# Mutating a minibinder against a Paraburkholderia DUF3022 protein

A leucine in a loop of the target, surrounded by side chains from the binder's first and third helices, was the most distinctive residue of the starting site. The target was a DUF3022 domain-containing protein from Paraburkholderia, and the binder was a helical minibinder of 67 residues. All structures and effects on binding were computed, not measured.

Target sequence: MKQSIDMQQRLTEIEHALSRRFASPSTSVTHLADSAGRMTIQVSWVESAADMNILDARCALSVVLASRTMSRYASMSTADRVRVRERLCDVAREKARDARRTAPAAACNATLDVSEPMLDEAARA

Starting binder sequence: SRERRARFLAWAGFTFEVMQRALPEGLAEEAEEFERLHERAVETLTERDARRAARAFDRLRRKFSQQ

Computed backbone of the complex, before any changes:
């Protein structure tokens, strides 16, 4: 129970950071874990302030963390986790922006695979 | 527009692939229905087919979130 609650709090930290960085009335942030424990945090938003059309053009960024990567993040100090979240948000925005510029229709959806080395580098920044 | 419909369908397909990794057994039939409608919509890109896929996807997403 304590480990489950702690992991949920760590996940919520990341979700909140992404939500703030992609701030928009249409932004939604959700997560799910597969049977292998791989966590996917998906940020989705509508690009144009559309007319509440069911077919509104949406974009998504999936931030993927394997079970070990998520555990690594959860084991970090509070100060390190702050730095990691800031760096992850920077990388996430860059990924979304670059994907949009290079392949407009399909590229508005992107995946960011988060690795343990990425976390370690971000923590030392 | 045709481009807007294509982007919607790309987003729906992208999101559906993520959902499938954790799809409850009880939603398998509804997921298959969405897949059929999505495939047709991608092929035709008509507004009618896109809306049918969108409605099926919206229903699937709501039930998925209730798990």
């Amino acid at each position: 129970m304590k480990q489950s609650i702690d992991m949920q709090q760590r996940l919520t930290e990341i979700e909140h950071a992404l939500s703030r960085r992609f701030a928009s009335p249409s932004t939604s942030v959700t997560h799910l874990a597969d049977s292998a424990g791989r966590m996917t945090i998906q940020v989705s938003w509508v690009e144009s302030a559309a007319d509440m059309n069911i077919l509104d053009a949406r974009c998504a960024l999936s931030v993927v963390l394997a079970s070990r990567t998520m555990s690594r993040y959860a084991s970090m100090s509070t100060a390190d986790r702050v730095r990691v979240r800031e760096r992850l948000c920077d990388v996430a925005r860059e990924k979304a922006r670059d994907a949009r510029r290079t392949a407009p229709a399909a590229a508005c959806n992107a995946t960011l695979d988060v690795s343990e080395p990425m976390l370690d580098e971000a923590a030392r920044a | 527009s045709r481009e807007r419909r294509a982007r919607f369908l790309a987003w729906a397909g992208f999101t559906f692939e993520v959902m499938q990794r954790a799809l409850p057994e009880g939603l398998a039939e509804e997921a298959e229905e969405f897949e059929r409608l999505h495939e047709r919509a991608v092929e035709t890109l008509t507004e009618r087919d896109a809306r049918r896929a969108a409605r099926a996807f919206d229903r699937l997403r709501r039930k998925f979130s209730q798990q």

Binder helix 1 ran from that leucine, target L55, across the target's strands, while helix 3 touched target I54, L55 and L32. A script chose the mutations, and each trial was compared with the parent sequence, meaning the best design up to that point.

## Trial 1: R4N and F14V

In binder helix 1, R4 formed a salt bridge with target D56, and F14 lay against target A60, S62, N109 and A110. The predicted effect of R4N and F14V on binding, judged against the parent sequence, was a large reduction. The variant could not be placed reliably on the target. Losing the charge pair, the broad aromatic ring or both may have been responsible.

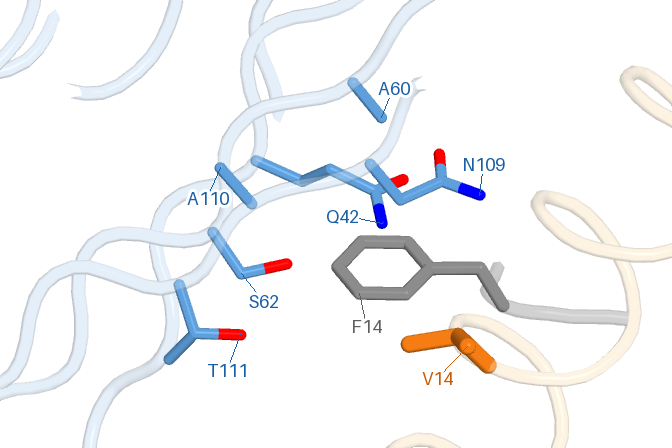
Binder F14V near target A60, S62, N109 and A110, with the old side chain gray, the new one orange and target residues blue. In every panel, a dashed line is a polar contact in that particular model; only those that persist from model to model count as bonds in the text.

## Trial 2: R4Y and A50W

Binder R4 paired with target D56, and binder A50, in helix 3, touched target L55. The R4Y and A50W variant was predicted to leave the binder less able to bind the target. Y4 rested on target L55 and D56 without a salt bridge, and W50 found no lasting partner. Binder R5, W11 and A54 also lost their respective contacts with target L55, C59 and I54, suggesting that the added bulk shifted the fit around the loop.

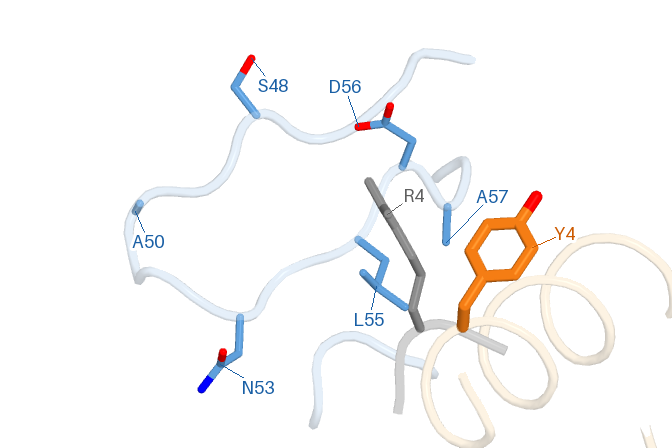
Binder R4Y beside target L55, D56 and A57.

## Trial 3: R5V and R7L

In helix 1, binder R5 leaned on target L55, and binder R7 on target A57 and A105. What R5V and R7L did to modelled binding, relative to the parent sequence, was reduce it sharply. No dependable bound arrangement emerged. Arginine offers a long, flexible chain as well as a charge, and shorter branched side chains may have lacked the reach at one or both positions.

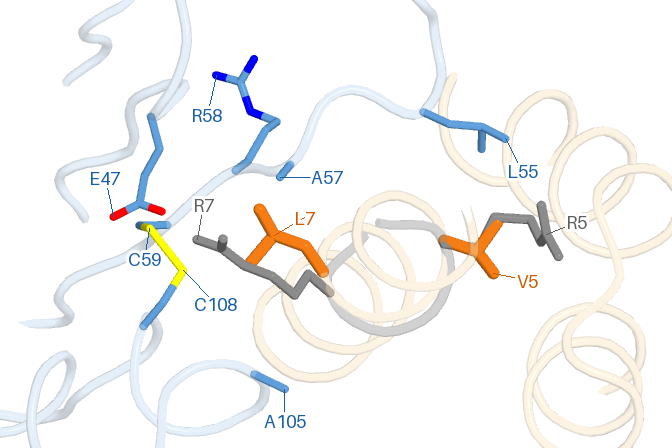
Binder R5V and R7L, overlaid on the parent's pose, near target L55, A57 and A105.

## Trial 4: F14W and M19Q

Binder F14 covered the patch around target A60 and A110, while binder M19, further along helix 1, only grazed target L32. Owing to F14W and M19Q, the complex was predicted to weaken greatly. Its geometry became uncertain. Tryptophan may have been too large for the patch, or glutamine too polar for methionine's place, but the trial did not separate the two.

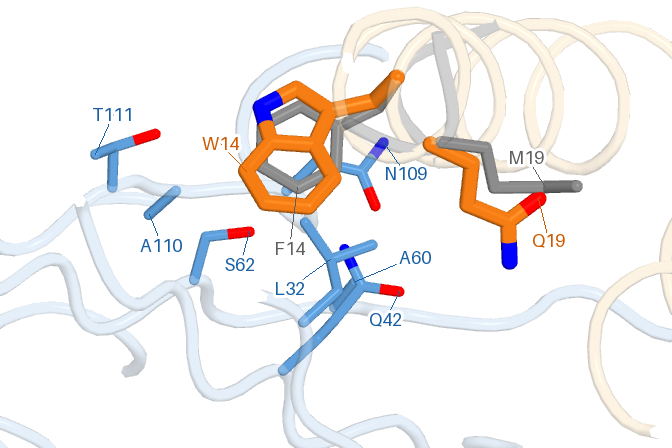
Binder F14W and M19Q, superimposed on the parent's pose, with target L32, A60, S62 and A110.

## Trial 5: R61K

Binder R61, in helix 3, had no persistent contact with the target. Swapping in R61K was expected to leave the design about as good a binder as before. K61 also stayed clear of the target, so exchanging one positive side chain for another probably changed little. The starting design remained the parent sequence.

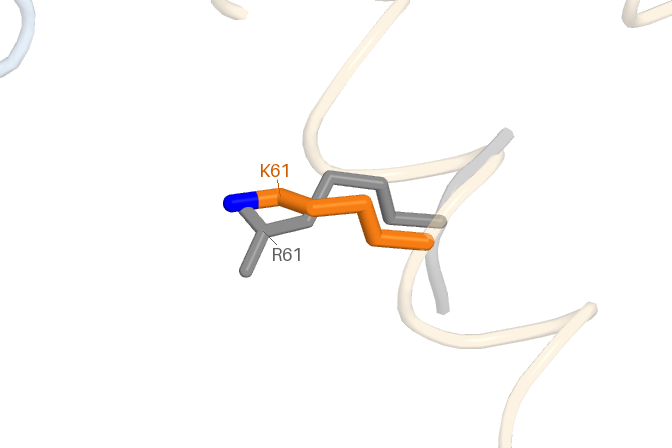
Binder R61K, with no target residue near enough to be drawn.

## Trial 6: V18W

Binder V18, in helix 1, sat against target strand residues L32 and T40. As a result of V18W, predicted affinity decreased. W18 kept target T40, reached S62, V64 and T111, and hydrogen-bonded to S62, but no longer met L32. The wider reach apparently did not make up for the compact hydrophobic fit of valine.

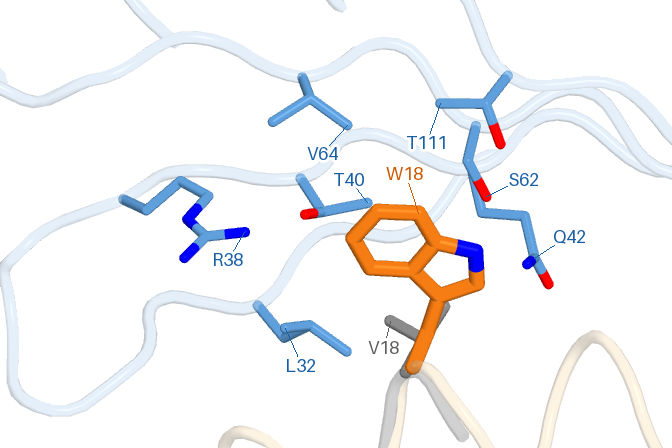
Binder V18W among target L32, T40, S62, V64 and T111.

## Trial 7: E47L and S65Y

Neither E47 nor S65, both in binder helix 3, touched the target consistently. The computed effect of E47L and S65Y on binding, judged against the parent sequence, was an improvement. L47 brushed target L55, and Y65 settled on target T30. Elsewhere, binder R4 gained a hydrogen bond to target S48, and binder R5 left target L55. More packing surface on helix 3 plausibly helped, though neither mutation could be credited alone. Both were carried forward.

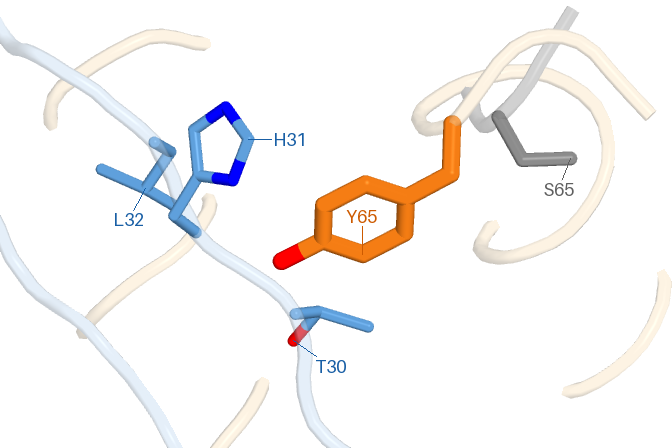
Binder S65Y beside target T30, H31 and L32.

## Trial 8: R4V and F14V

Binder R4 now hydrogen-bonded to target S48 and the backbone of A49 and touched target A50, while binder F14 still covered target A60, S62, N109 and A110. The R4V and F14V variant was predicted to leave the binder far less able to bind. V4 only skimmed target A50, L55 and A57, and V14 retained just N109, although binder R7 gained a hydrogen bond to the backbone of target A105. Valine probably supplied neither the polar reach of arginine nor the coverage of phenylalanine.

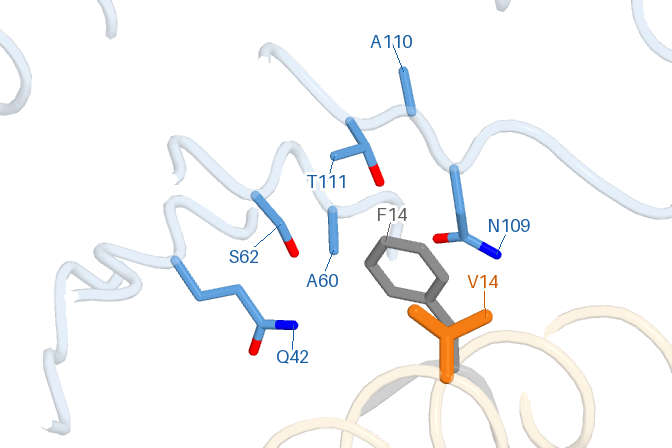
Binder F14V with target Q42, A60, S62, N109 and A110.

## Trial 9: E3Y and R21N

In helix 1, binder E3 had no regular target partner, and binder R21 lay near the like charge of target R38. What E3Y and R21N did to predicted binding was reduce it. Y3 met target A105, N21 lightly touched target D34 and S35, and binder R7 gained a salt bridge with target E47. These contacts did not explain the decline. Asparagine's poor helix propensity was one possible cause.

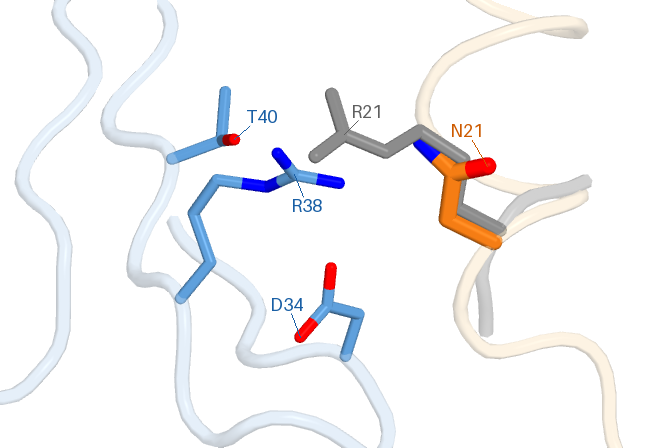
Binder R21N near target D34, R38 and T40.

## Trial 10: W11D

Binder W11, midway along helix 1, lay over target strand residues R58 and C59. Owing to W11D, the modelled complex weakened severely. The binder no longer had a well-defined position on the target. This lone mutation tied the loss to position 11, where a short, charged side chain presumably could not replace a large ring lying against the strand.

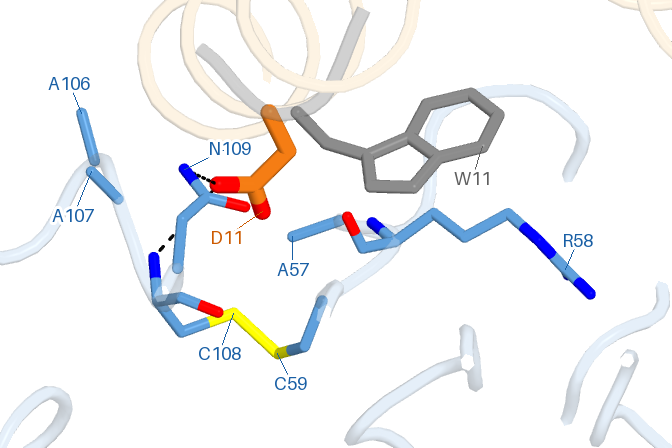
Binder W11D beside target A57, R58, C59 and N109.

## Trial 11: D58Y

Binder D58, in helix 3, made no sustained contact with the target. Swapping in D58Y was predicted to leave the design a stronger binder. Y58 packed against target I54, while hydrogen bonds appeared from binder R7 to the backbone of target A105 and from binder Y65 to target T30. The ring likely gave the loop's isoleucine a nonpolar surface that aspartate could not offer. D58Y joined the parent sequence.

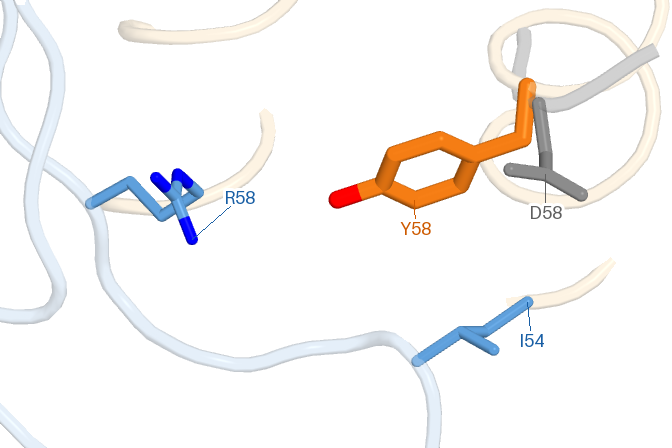
Binder D58Y with target I54 and R58.

## Trial 12: F8D and L47Y

Binder F8, in helix 1, rested on target L55, which binder L47 also brushed. The predicted effect of F8D and L47Y on binding was a large reduction. D8 made only glancing contact with target L55 and A57, as did Y47 with target I54. Binder R4 lost its hold on target A49 and A50, and binder A50 parted from target L55. A carboxylate facing that leucine was a plausible cause, though L47Y may have contributed.

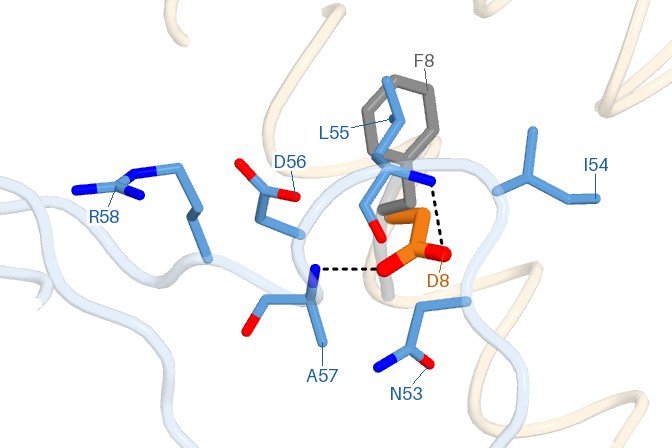
Binder F8D near target I54, L55, D56 and A57.

## Trial 13: W11E and M19I

In this parent sequence, binder W11 spanned target S44, R58, C59 and A60, and binder M19 just reached target L32. The W11E and M19I variant was expected to leave the binder much less able to bind. No trustworthy placement was found. The result echoed W11D, suggesting that a longer acid was no substitute for the ring either, although the part played by M19I was unknown.

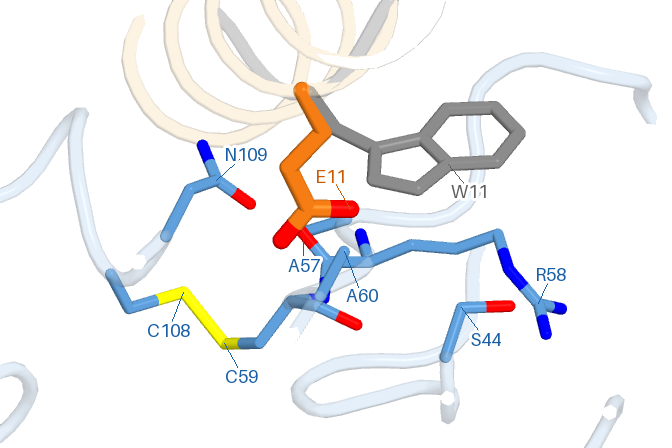
Binder W11E, overlaid on the parent's pose, with target S44, R58, C59 and A60.

## Trial 14: R21L and R61K

Binder R21 now grazed target D34, and binder R61 made faint contact with target S28 and T30. What R21L and R61K did to computed binding, relative to the parent sequence, was improve it. L21 lightly touched target L32, D34 and T40, while K61 had no stable partner. Binder A50 lost contact with target L55, and binder Y65 lost its hydrogen bond to target T30.

The contacts offered no clear reason for the gain. An uncharged, helix-favoring leucine may have suited this edge of the site, since R61K alone had been neutral, though in an earlier parent sequence. Both mutations were kept.

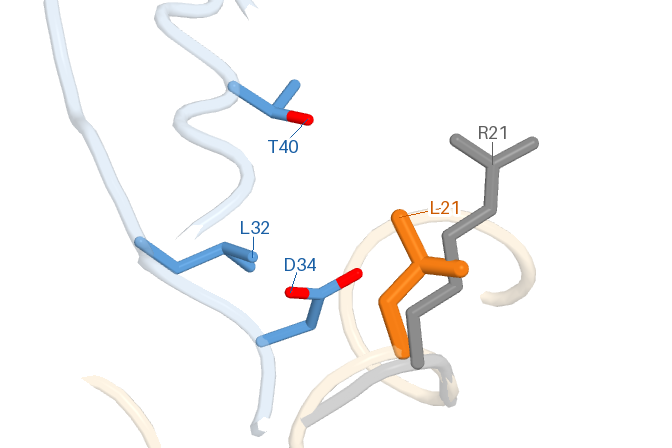
Binder R21L beside target L32, D34 and T40.

## Trial 15: F14N and V18L

Binder F14 covered target A60, S62, N109 and A110, and binder V18, a helical turn away, met target L32 and T40. As a result of F14N and V18L, predicted affinity decreased steeply. The bound structure was too uncertain to assign contacts. A small polar amide probably replaced the ring poorly, and leucine may have crowded the space that valine had filled.

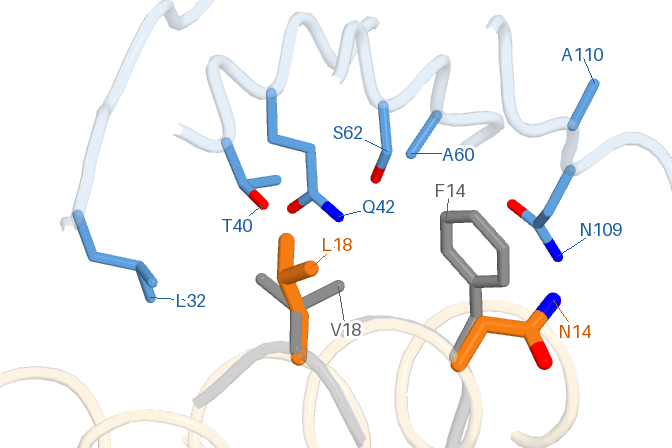
Binder F14N and V18L, superimposed on the parent's pose, near target L32, T40, A60 and S62.

## Trial 16: W11F and L21R

Binder W11 lay on target R58, C59 and A60, and binder L21 skimmed target L32, D34 and T40. The predicted effect of W11F and L21R on binding, judged against the parent sequence, was roughly neutral. F11 packed against target S44, R58 and A60, and R21 again approached the positive charge of target R38. A smaller aromatic ring seemed adequate and the charge repulsion modest, although the two mutations could have offset each other. Neither was carried forward.

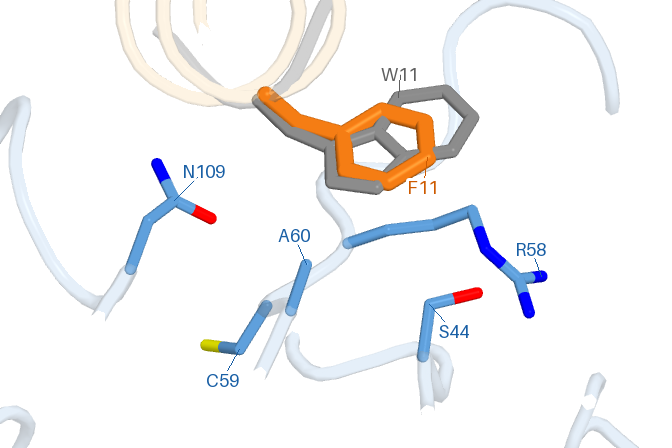
Binder W11F with target S44, R58, C59 and A60.

## The final design

The best design was the one from trial 14, carrying R21L, E47L, D58Y, R61K and S65Y. It was predicted to bind far better than the starting design, and its interface was modelled with confidence.

Final binder sequence: SRERRARFLAWAGFTFEVMQLALPEGLAEEAEEFERLHERAVETLTLRDARRAARAFYRLKRKFYQQ

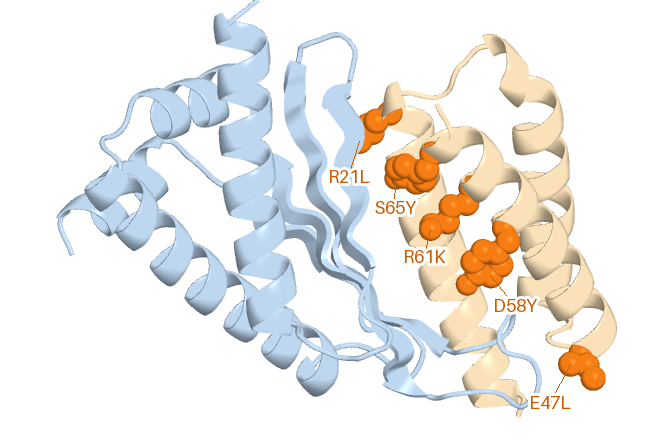
The whole final complex, with the target pale blue, the binder pale orange and side chains that differ from the start as orange spheres.

## What this target wants from a binder

The predictions favored an aromatic stripe along binder helix 1, with F8 on target L55, W11 on target R58, C59 and A60, and F14 on target A60, S62, N109 and A110. The evidence was most direct at position 11, where aspartate alone was very costly and phenylalanine appeared tolerable. Every variant that replaced F8 or F14 fared far worse, but each carried a second mutation.

Around that stripe, the favored design kept a compact V18 against target L32 and T40. Its polar anchors were hydrogen bonds from binder R4 to target S48 and the A49 backbone, from binder R7 to the target A105 backbone, and from binder T15, which was never varied, to target Q42.

On helix 3, the predictions favored nonpolar or aromatic surface in place of unengaged polar residues, most clearly Y58 against target I54. Binder Y65 on target T30 and binder L47 near target L55 were favored as a pair. Support for leucine at binder position 21 was less certain.

The predictions argued against acids at binder positions 8 and 11, valine, asparagine or tryptophan at 14, and giving up the arginines at 4 and 7, mostly on the evidence of paired mutations. They also disfavored extra bulk at 18, where tryptophan touched more of the target yet lowered the predicted affinity.